The target is a bacterial addiction module toxin of the RelE/StbE family.

Target sequence: MSFALVTTQHFERRARKFLRKHPDLRQALRDTLDGLCRDPFQPKLKLHPLSGNLGGVQAVSVTYSYRVTLLVRVTEQEIVLLDIGTHDEVYR

Starting nanobody, numbered sequentially along the chain: QLQLVESGGGLVQAGGSMRLSCAASRNFDFQFMGWHRQAPGKQRELVAKIISSGTIYADSVKGRFTISRDNTKNTVYLQMNSLKVEDTAVYYCAALEFFDLKTYWGQGTQVTVSS

Computed backbone of the complex, before any changes:
């Protein structure tokens, strides 16, 4: 099952900052977004709900240290990209 | 800024073929580029897209539609074969540019399949 990615203004700003700060992680982010388009449920993405968050927000791993947060809209076949950052930045 | 221009739409009989083109106004590094469609009274839906790891198709068009690209012209094509009346829609080109992480949309081109 494939999904369309929908960006938010917040995600766009945060992801541009991330890519500027971490040019060596550019390919890792591209691979993560490709994986989300193809199948967000594949095990390597480590999709999981945020601890203590009841709004349905989930996270996937870009690397050990960095996550993308998102909403999966299964009926619409859309993924809404919300934020990117370290574990501490996105789990607060 | 980045602009996407669709062409190739029009009227075609059921069972026929049509090719849509989407030209980008400049070279860009895309996360994906492809096609969505919207029929009257329905939500916009994915048709096909190219991502870095391959192609993705909606189930309703698999085996009938083929997406391809020509990087020398910054152009993506949608070859539509075995067209059905239910393929009637406005077809929109869309791309997610990787460096700015914005989704860009074309203005749309009408495809009408008559029985």

All structures and effects on binding are computational judgments from a structure prediction model, not measurements.

The first design changes binder Gln31 to Asn and Leu101 to Asn. Gln31, in CDR1, lies against target Arg30 and Leu33 and hydrogen-bonds to Asp34 and the Arg30 backbone. Leu101, in CDR3, touches target Ala15, and its backbone bonds to Thr7. The design ranks far worse than the start, with no reliable placement on the target. Shortening one side chain and making the other polar could each contribute.

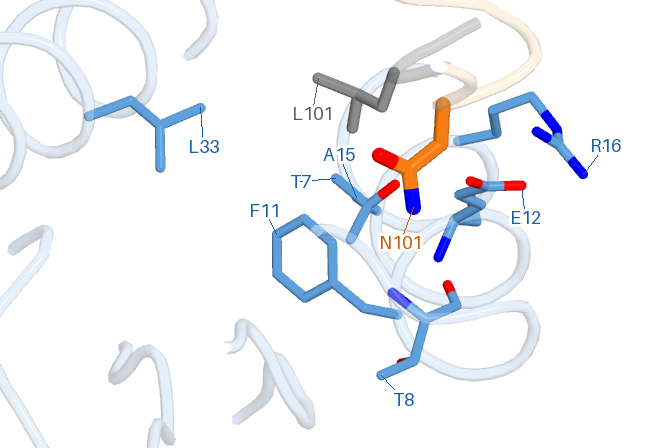
Leu101 to Asn, overlaid on the starting pose near target Thr7, Phe11 and Ala15, with the old side chain gray, the new one orange and target residues blue. The close-ups each come from a single predicted structure, whose polar contacts are dashed; the text goes by what most predictions agree on, which may be fewer bonds.

The same binder residues, facing target Arg30 and Ala15 respectively, are next changed differently: Gln31 to Val and Leu101 to Gln. Predicted binding is much weaker, and the pose is again uncertain. Both designs put an amide at position 101, hinting that this site prefers a hydrophobic group, though neither isolates that mutation.

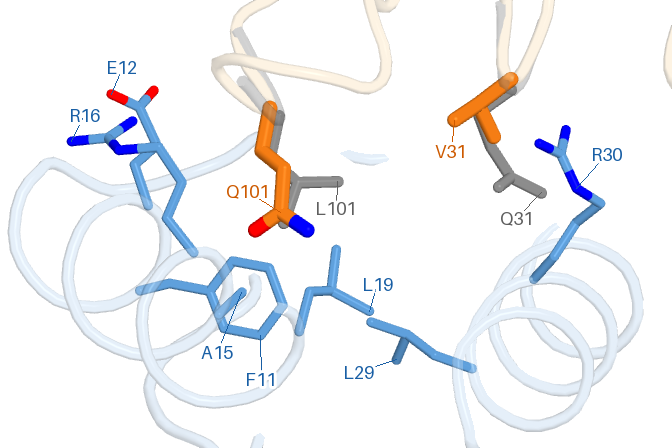
Gln31 to Val and Leu101 to Gln, overlaid on the starting pose near target Ala15, Leu19 and Arg30.

Binder Asp29, which forms a salt bridge from CDR1 to target Arg30, is changed to Trp. This design ranks lower. Its contacts cannot be assigned with confidence, but a neutral indole cannot supply the charge that paired with the arginine, a likely cost.

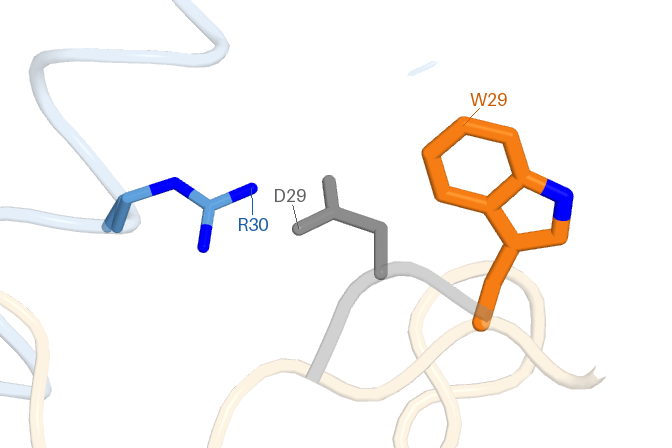
Asp29 to Trp, overlaid on the starting pose beside target Arg30.

Another design combines Asp29 to Gln, at that salt bridge, with Phe98 to Tyr. Phe98, in CDR3, rests against target Leu19, Arg26, Leu29 and Arg30. Predicted affinity decreases, and no dependable pose emerges. Either the missing charge or a hydroxyl introduced near the leucines could be responsible.

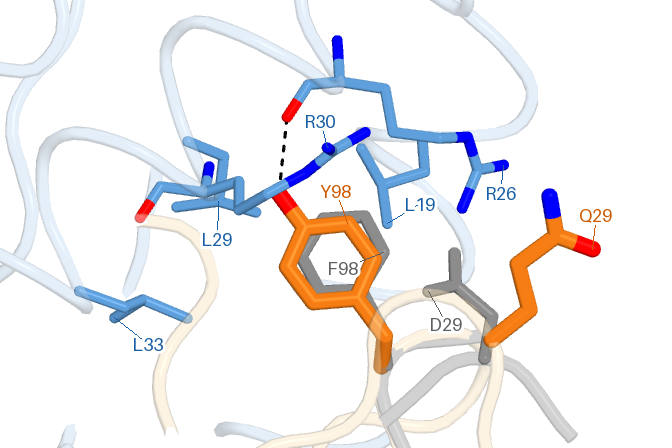
Asp29 to Gln and Phe98 to Tyr, with target Leu19, Arg26, Leu29 and Arg30.

Phe98 to Thr alters only the binder residue on that helical patch. The design is predicted to bind worse than the start. With the pose unresolved, the explanation rests on chemistry: small, polar threonine probably cannot cover the surface that a phenyl ring does.

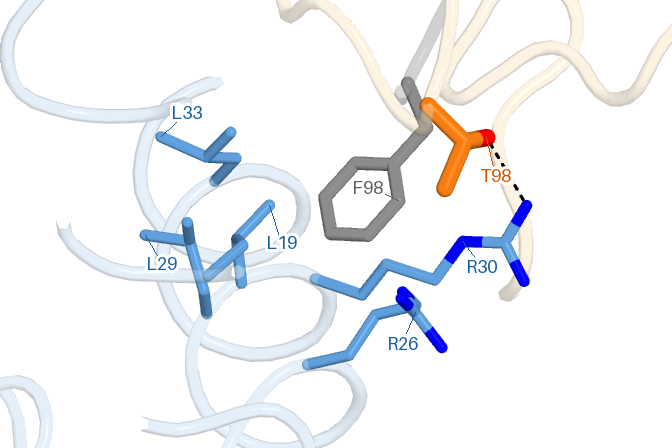
Phe98 to Thr among target Leu19, Arg26, Leu29 and Arg30.

Next come Ile56 to His and Leu101 to Ile. Ile56, in CDR2, touches target Ser2, Cys37 and Arg38, while the Leu101 side chain meets target Ala15. The pair ranks far higher and replaces the start as the working design.

His56 retains only Ser2, but Ile101 reaches target Phe11, Ala15, Leu19 and Leu29, suggesting that its shape suits this hydrophobic patch. Elsewhere, CDR2 loses some contacts with target Asp34 and Cys37. Binder Phe32 and Gln43 gain target Ala4 and Glu76, respectively, and framework Arg44 forms a salt bridge with target Glu78. This comparison alone cannot divide the credit between the mutations.

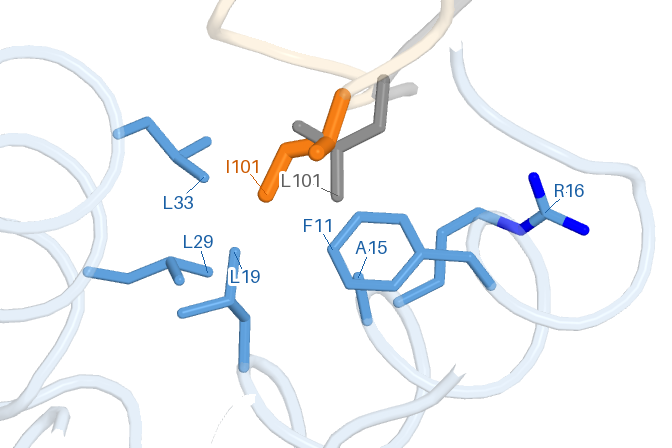
Leu101 to Ile among target Phe11, Ala15, Leu19 and Leu29.

In CDR2, Ser53 to Lys is paired with His56 to Tyr. Ser53 now only grazes target Arg38, and His56 touches target Ser2. Predicted affinity decreases sharply. Lys53 finds no lasting partner, while Tyr56 keeps Ser2 and adds a hydrogen bond to target Gln77. Binder Ile51 loses target Cys37. A positive charge near Arg38 or a larger ring may unsettle the loop, outweighing the new bond.

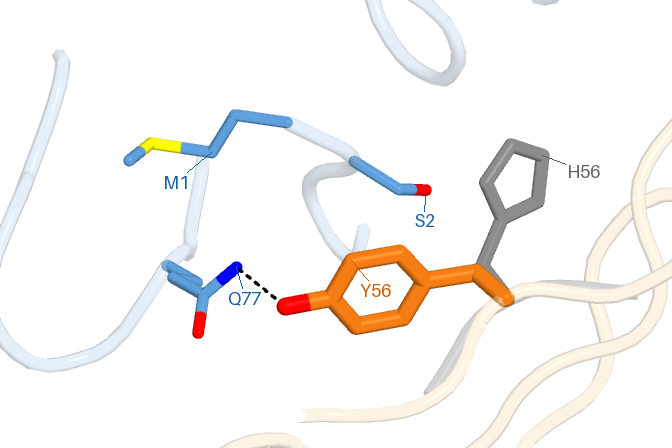
His56 to Tyr beside target Met1, Ser2 and Gln77.

Ile101 to Leu restores the starting residue at the patch of target Phe11, Ala15, Leu19 and Leu29, leaving binder His56 in place. The design ranks far lower. Leucine keeps only Ala15 from that group, although some starting contacts return elsewhere. Isoleucine therefore matters in its own right. The two residues are isomers, so the likely difference is fit, with branching nearer the backbone seating the side chain better.

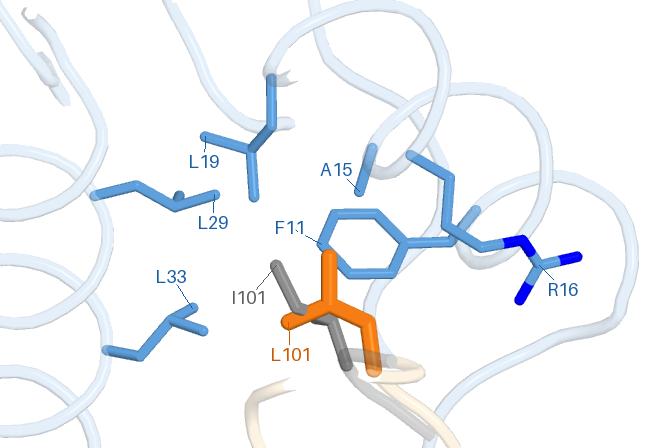
Ile101 to Leu, with target Phe11, Ala15, Leu19 and Leu29.

Gln31 to Val is now made alone. In the working design, the glutamine contacts target Arg30 and Leu33 and hydrogen-bonds to Asp34. Predicted binding is much stronger, and the mutation is kept.

Val31 gives up the hydrogen bond but retains the packing, while the backbones of binder Phe30 and Asp100 regain bonds to target Arg30 and Arg16, respectively. A compact nonpolar group probably lets CDR1 settle against the helix. The earlier decline with Val31 may thus reflect the accompanying Gln101, although the backgrounds differ.

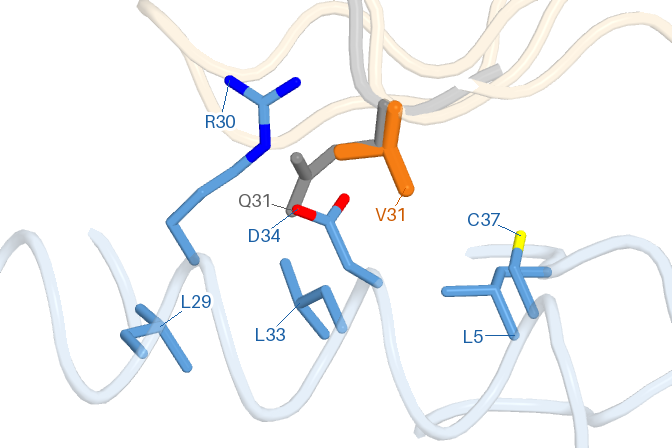
Gln31 to Val near target Arg30, Leu33 and Asp34.

Phe99 to Asp changes a CDR3 residue that touched target Arg26 at the start but has no consistent partner in the working design. This design ranks higher and is carried forward. Asp99 forms a salt bridge with Arg26, apparently turning an idle hydrophobic position into a useful charge pair.

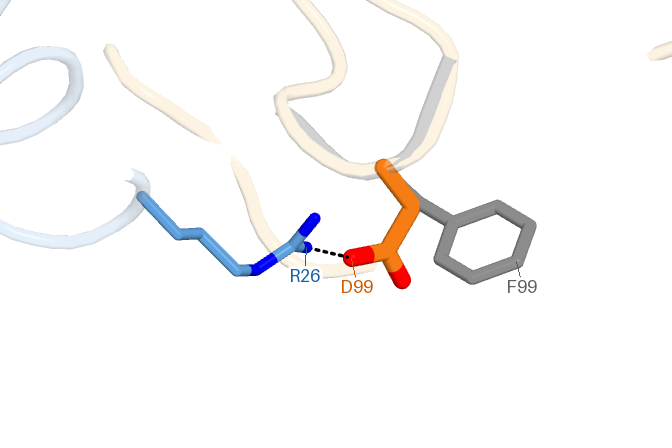
Phe99 to Asp beside target Arg26.

Thr103 to Ala alters the part of CDR3 that meets a target strand. Thr103 hydrogen-bonds to the backbone of target Leu5 and Thr7, lies against Val6, and also bonds to Thr7 through its own backbone. The design is predicted to bind far worse. Ala103 merely brushes target Thr7 and Glu12, and binder Val31, Leu46 and Lys49 also lose contacts. Threonine's hydroxyl and methyl groups probably anchor the wider interface.

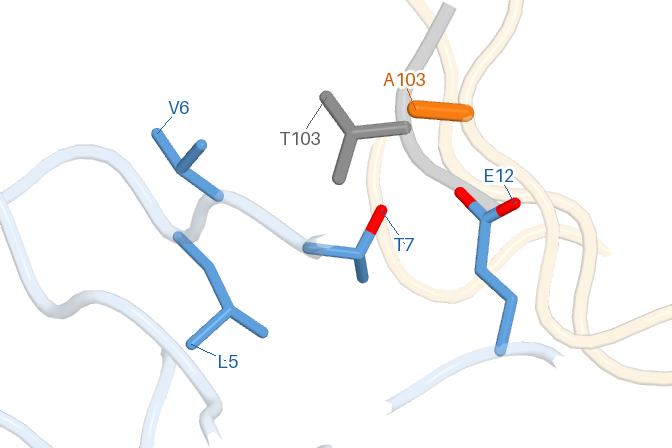
Thr103 to Ala, with target Leu5, Val6, Thr7 and Glu12.

Asp99 to Leu replaces the binder's salt-bridge partner for target Arg26 with a similarly shaped, uncharged residue. Predicted affinity decreases. Leu99 makes only glancing contact with the arginine. Since both leucine and phenylalanine rank below aspartate, charge seems more useful here than hydrophobic surface.

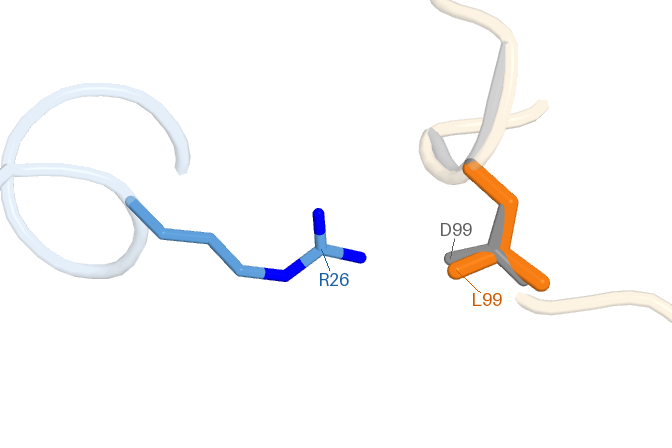
Asp99 to Leu next to target Arg26.

Asp29 to Ser is combined with Phe98 to Met. Asp29 pairs with target Arg30, and Phe98 now covers target Arg26, Leu29, Arg30 and Leu33. The result ranks far worse than the working design. Ser29 offers Arg30 a hydrogen bond in place of the salt bridge, Met98 misses Leu33, and binder Val31, Leu46 and Lys49 shed contacts. Both mutations plausibly contribute, but their shares cannot be separated.

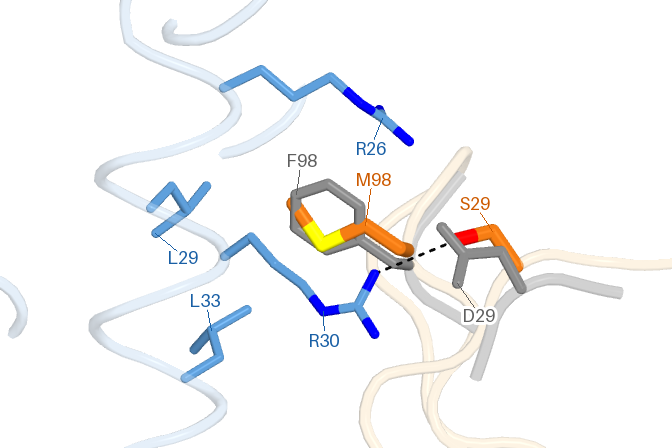
Asp29 to Ser and Phe98 to Met, with target Arg26, Leu29, Arg30 and Leu33.

Binder Val31, which sits against target Arg30 and Leu33, is changed to Trp. Predicted binding is far weaker. Trp31 keeps those neighbors and reaches target Leu29, but binder Phe98 loses that same leucine, and the Phe30 backbone loses its bond to target Arg30. The large ring seems to gain its contact by displacing other parts of the binder.

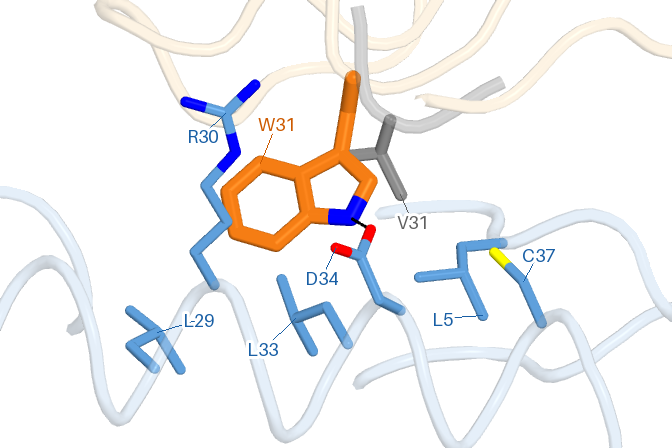
Val31 to Trp among target Leu29, Arg30 and Leu33.

Val31 to Phe and Thr103 to Ser together alter the binder's contacts with target Arg30 and Leu33 and with the strand from Leu5 to Thr7. The design ranks much lower. Phe31 retains valine's partners, but the backbone bond from binder Phe30 disappears, as it did with tryptophan. Ser103 bonds to target Thr7 and Glu12 without holding Leu5 or Val6. Crowding at position 31, the missing methyl at 103, or both may explain the drop.

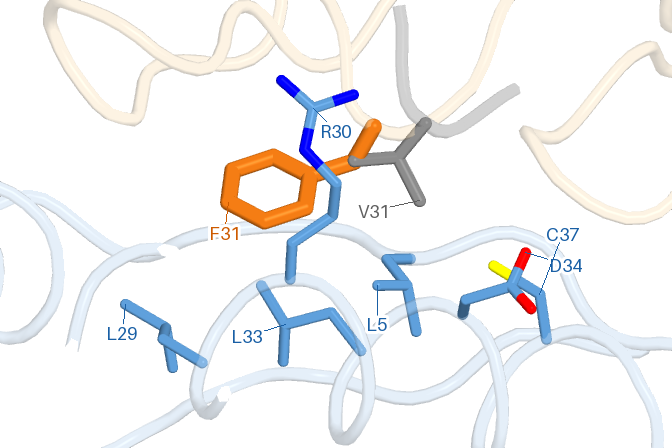
Val31 to Phe near target Arg30, Leu33 and Asp34.

Phe98 to Val puts a smaller hydrophobic residue where the binder's ring spans target Arg26, Leu29, Arg30 and Leu33. This design is predicted to bind worse. Val98 reaches only Arg30, and the contacts of binder Val31 and Ile101 shift. Nonpolar character alone appears insufficient without the reach of the ring.

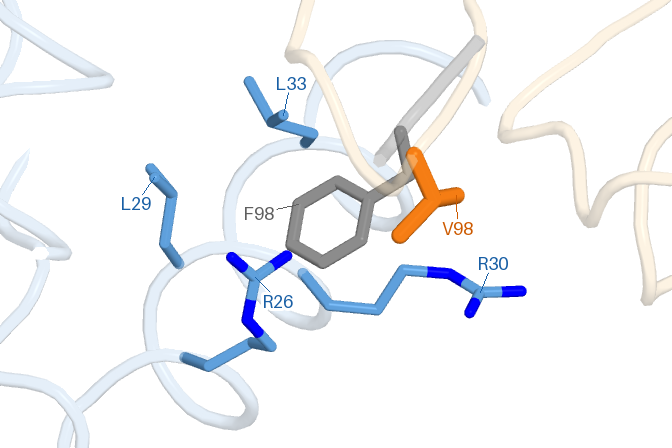
Phe98 to Val, with target Arg26, Leu29, Arg30 and Leu33.

The best design overall carries Gln31 to Val, Ile56 to His, Phe99 to Asp and Leu101 to Ile. It ranks far higher than the start, and its interface is predicted with confidence.

Final sequence: QLQLVESGGGLVQAGGSMRLSCAASRNFDFVFMGWHRQAPGKQRELVAKIISSGTHYADSVKGRFTISRDNTKNTVYLQMNSLKVEDTAVYYCAALEFDDIKTYWGQGTQVTVSS

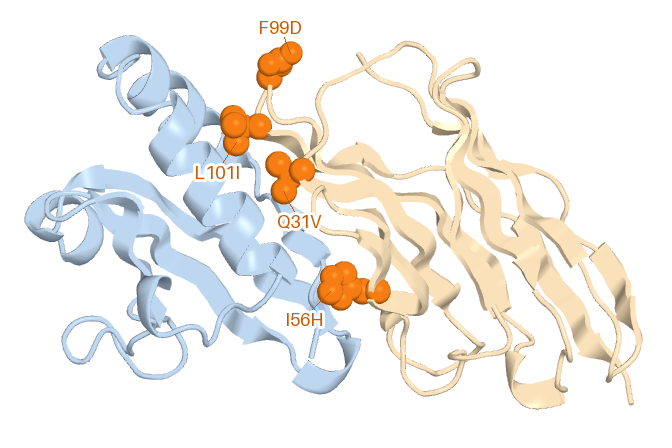
The final complex, with the target pale blue, the binder pale orange and the side chains that differ from the start as orange spheres.

Against this target, the predictions favor closely fitted hydrophobic side chains along the helices. Binder position 101 suits isoleucine, against target Phe11, Ala15 and Leu19. Position 98 suits phenylalanine, spanning target Arg26, Leu29, Arg30 and Leu33, and position 31 suits a compact valine on the same helix. Around this core they favor acidic residues, with binder Asp29 facing target Arg30 and binder Asp99 facing target Arg26. They also favor binder Thr103, which combines hydrogen bonding with packing along the target strand from Leu5 to Thr7.

The modelled interface extends to CDR2 and to framework Arg44 and Leu46, which meet target Glu78 and Glu76. Those framework positions are untested, however, and a separate benefit from binder His56 is not established.

For stronger predicted binding, avoid bulky rings at position 31, smaller or more polar residues at 98, loss of negative charge at 29 or 99, and trimming of Thr103. At 101, polar amides look unpromising, and even leucine carries a large predicted cost.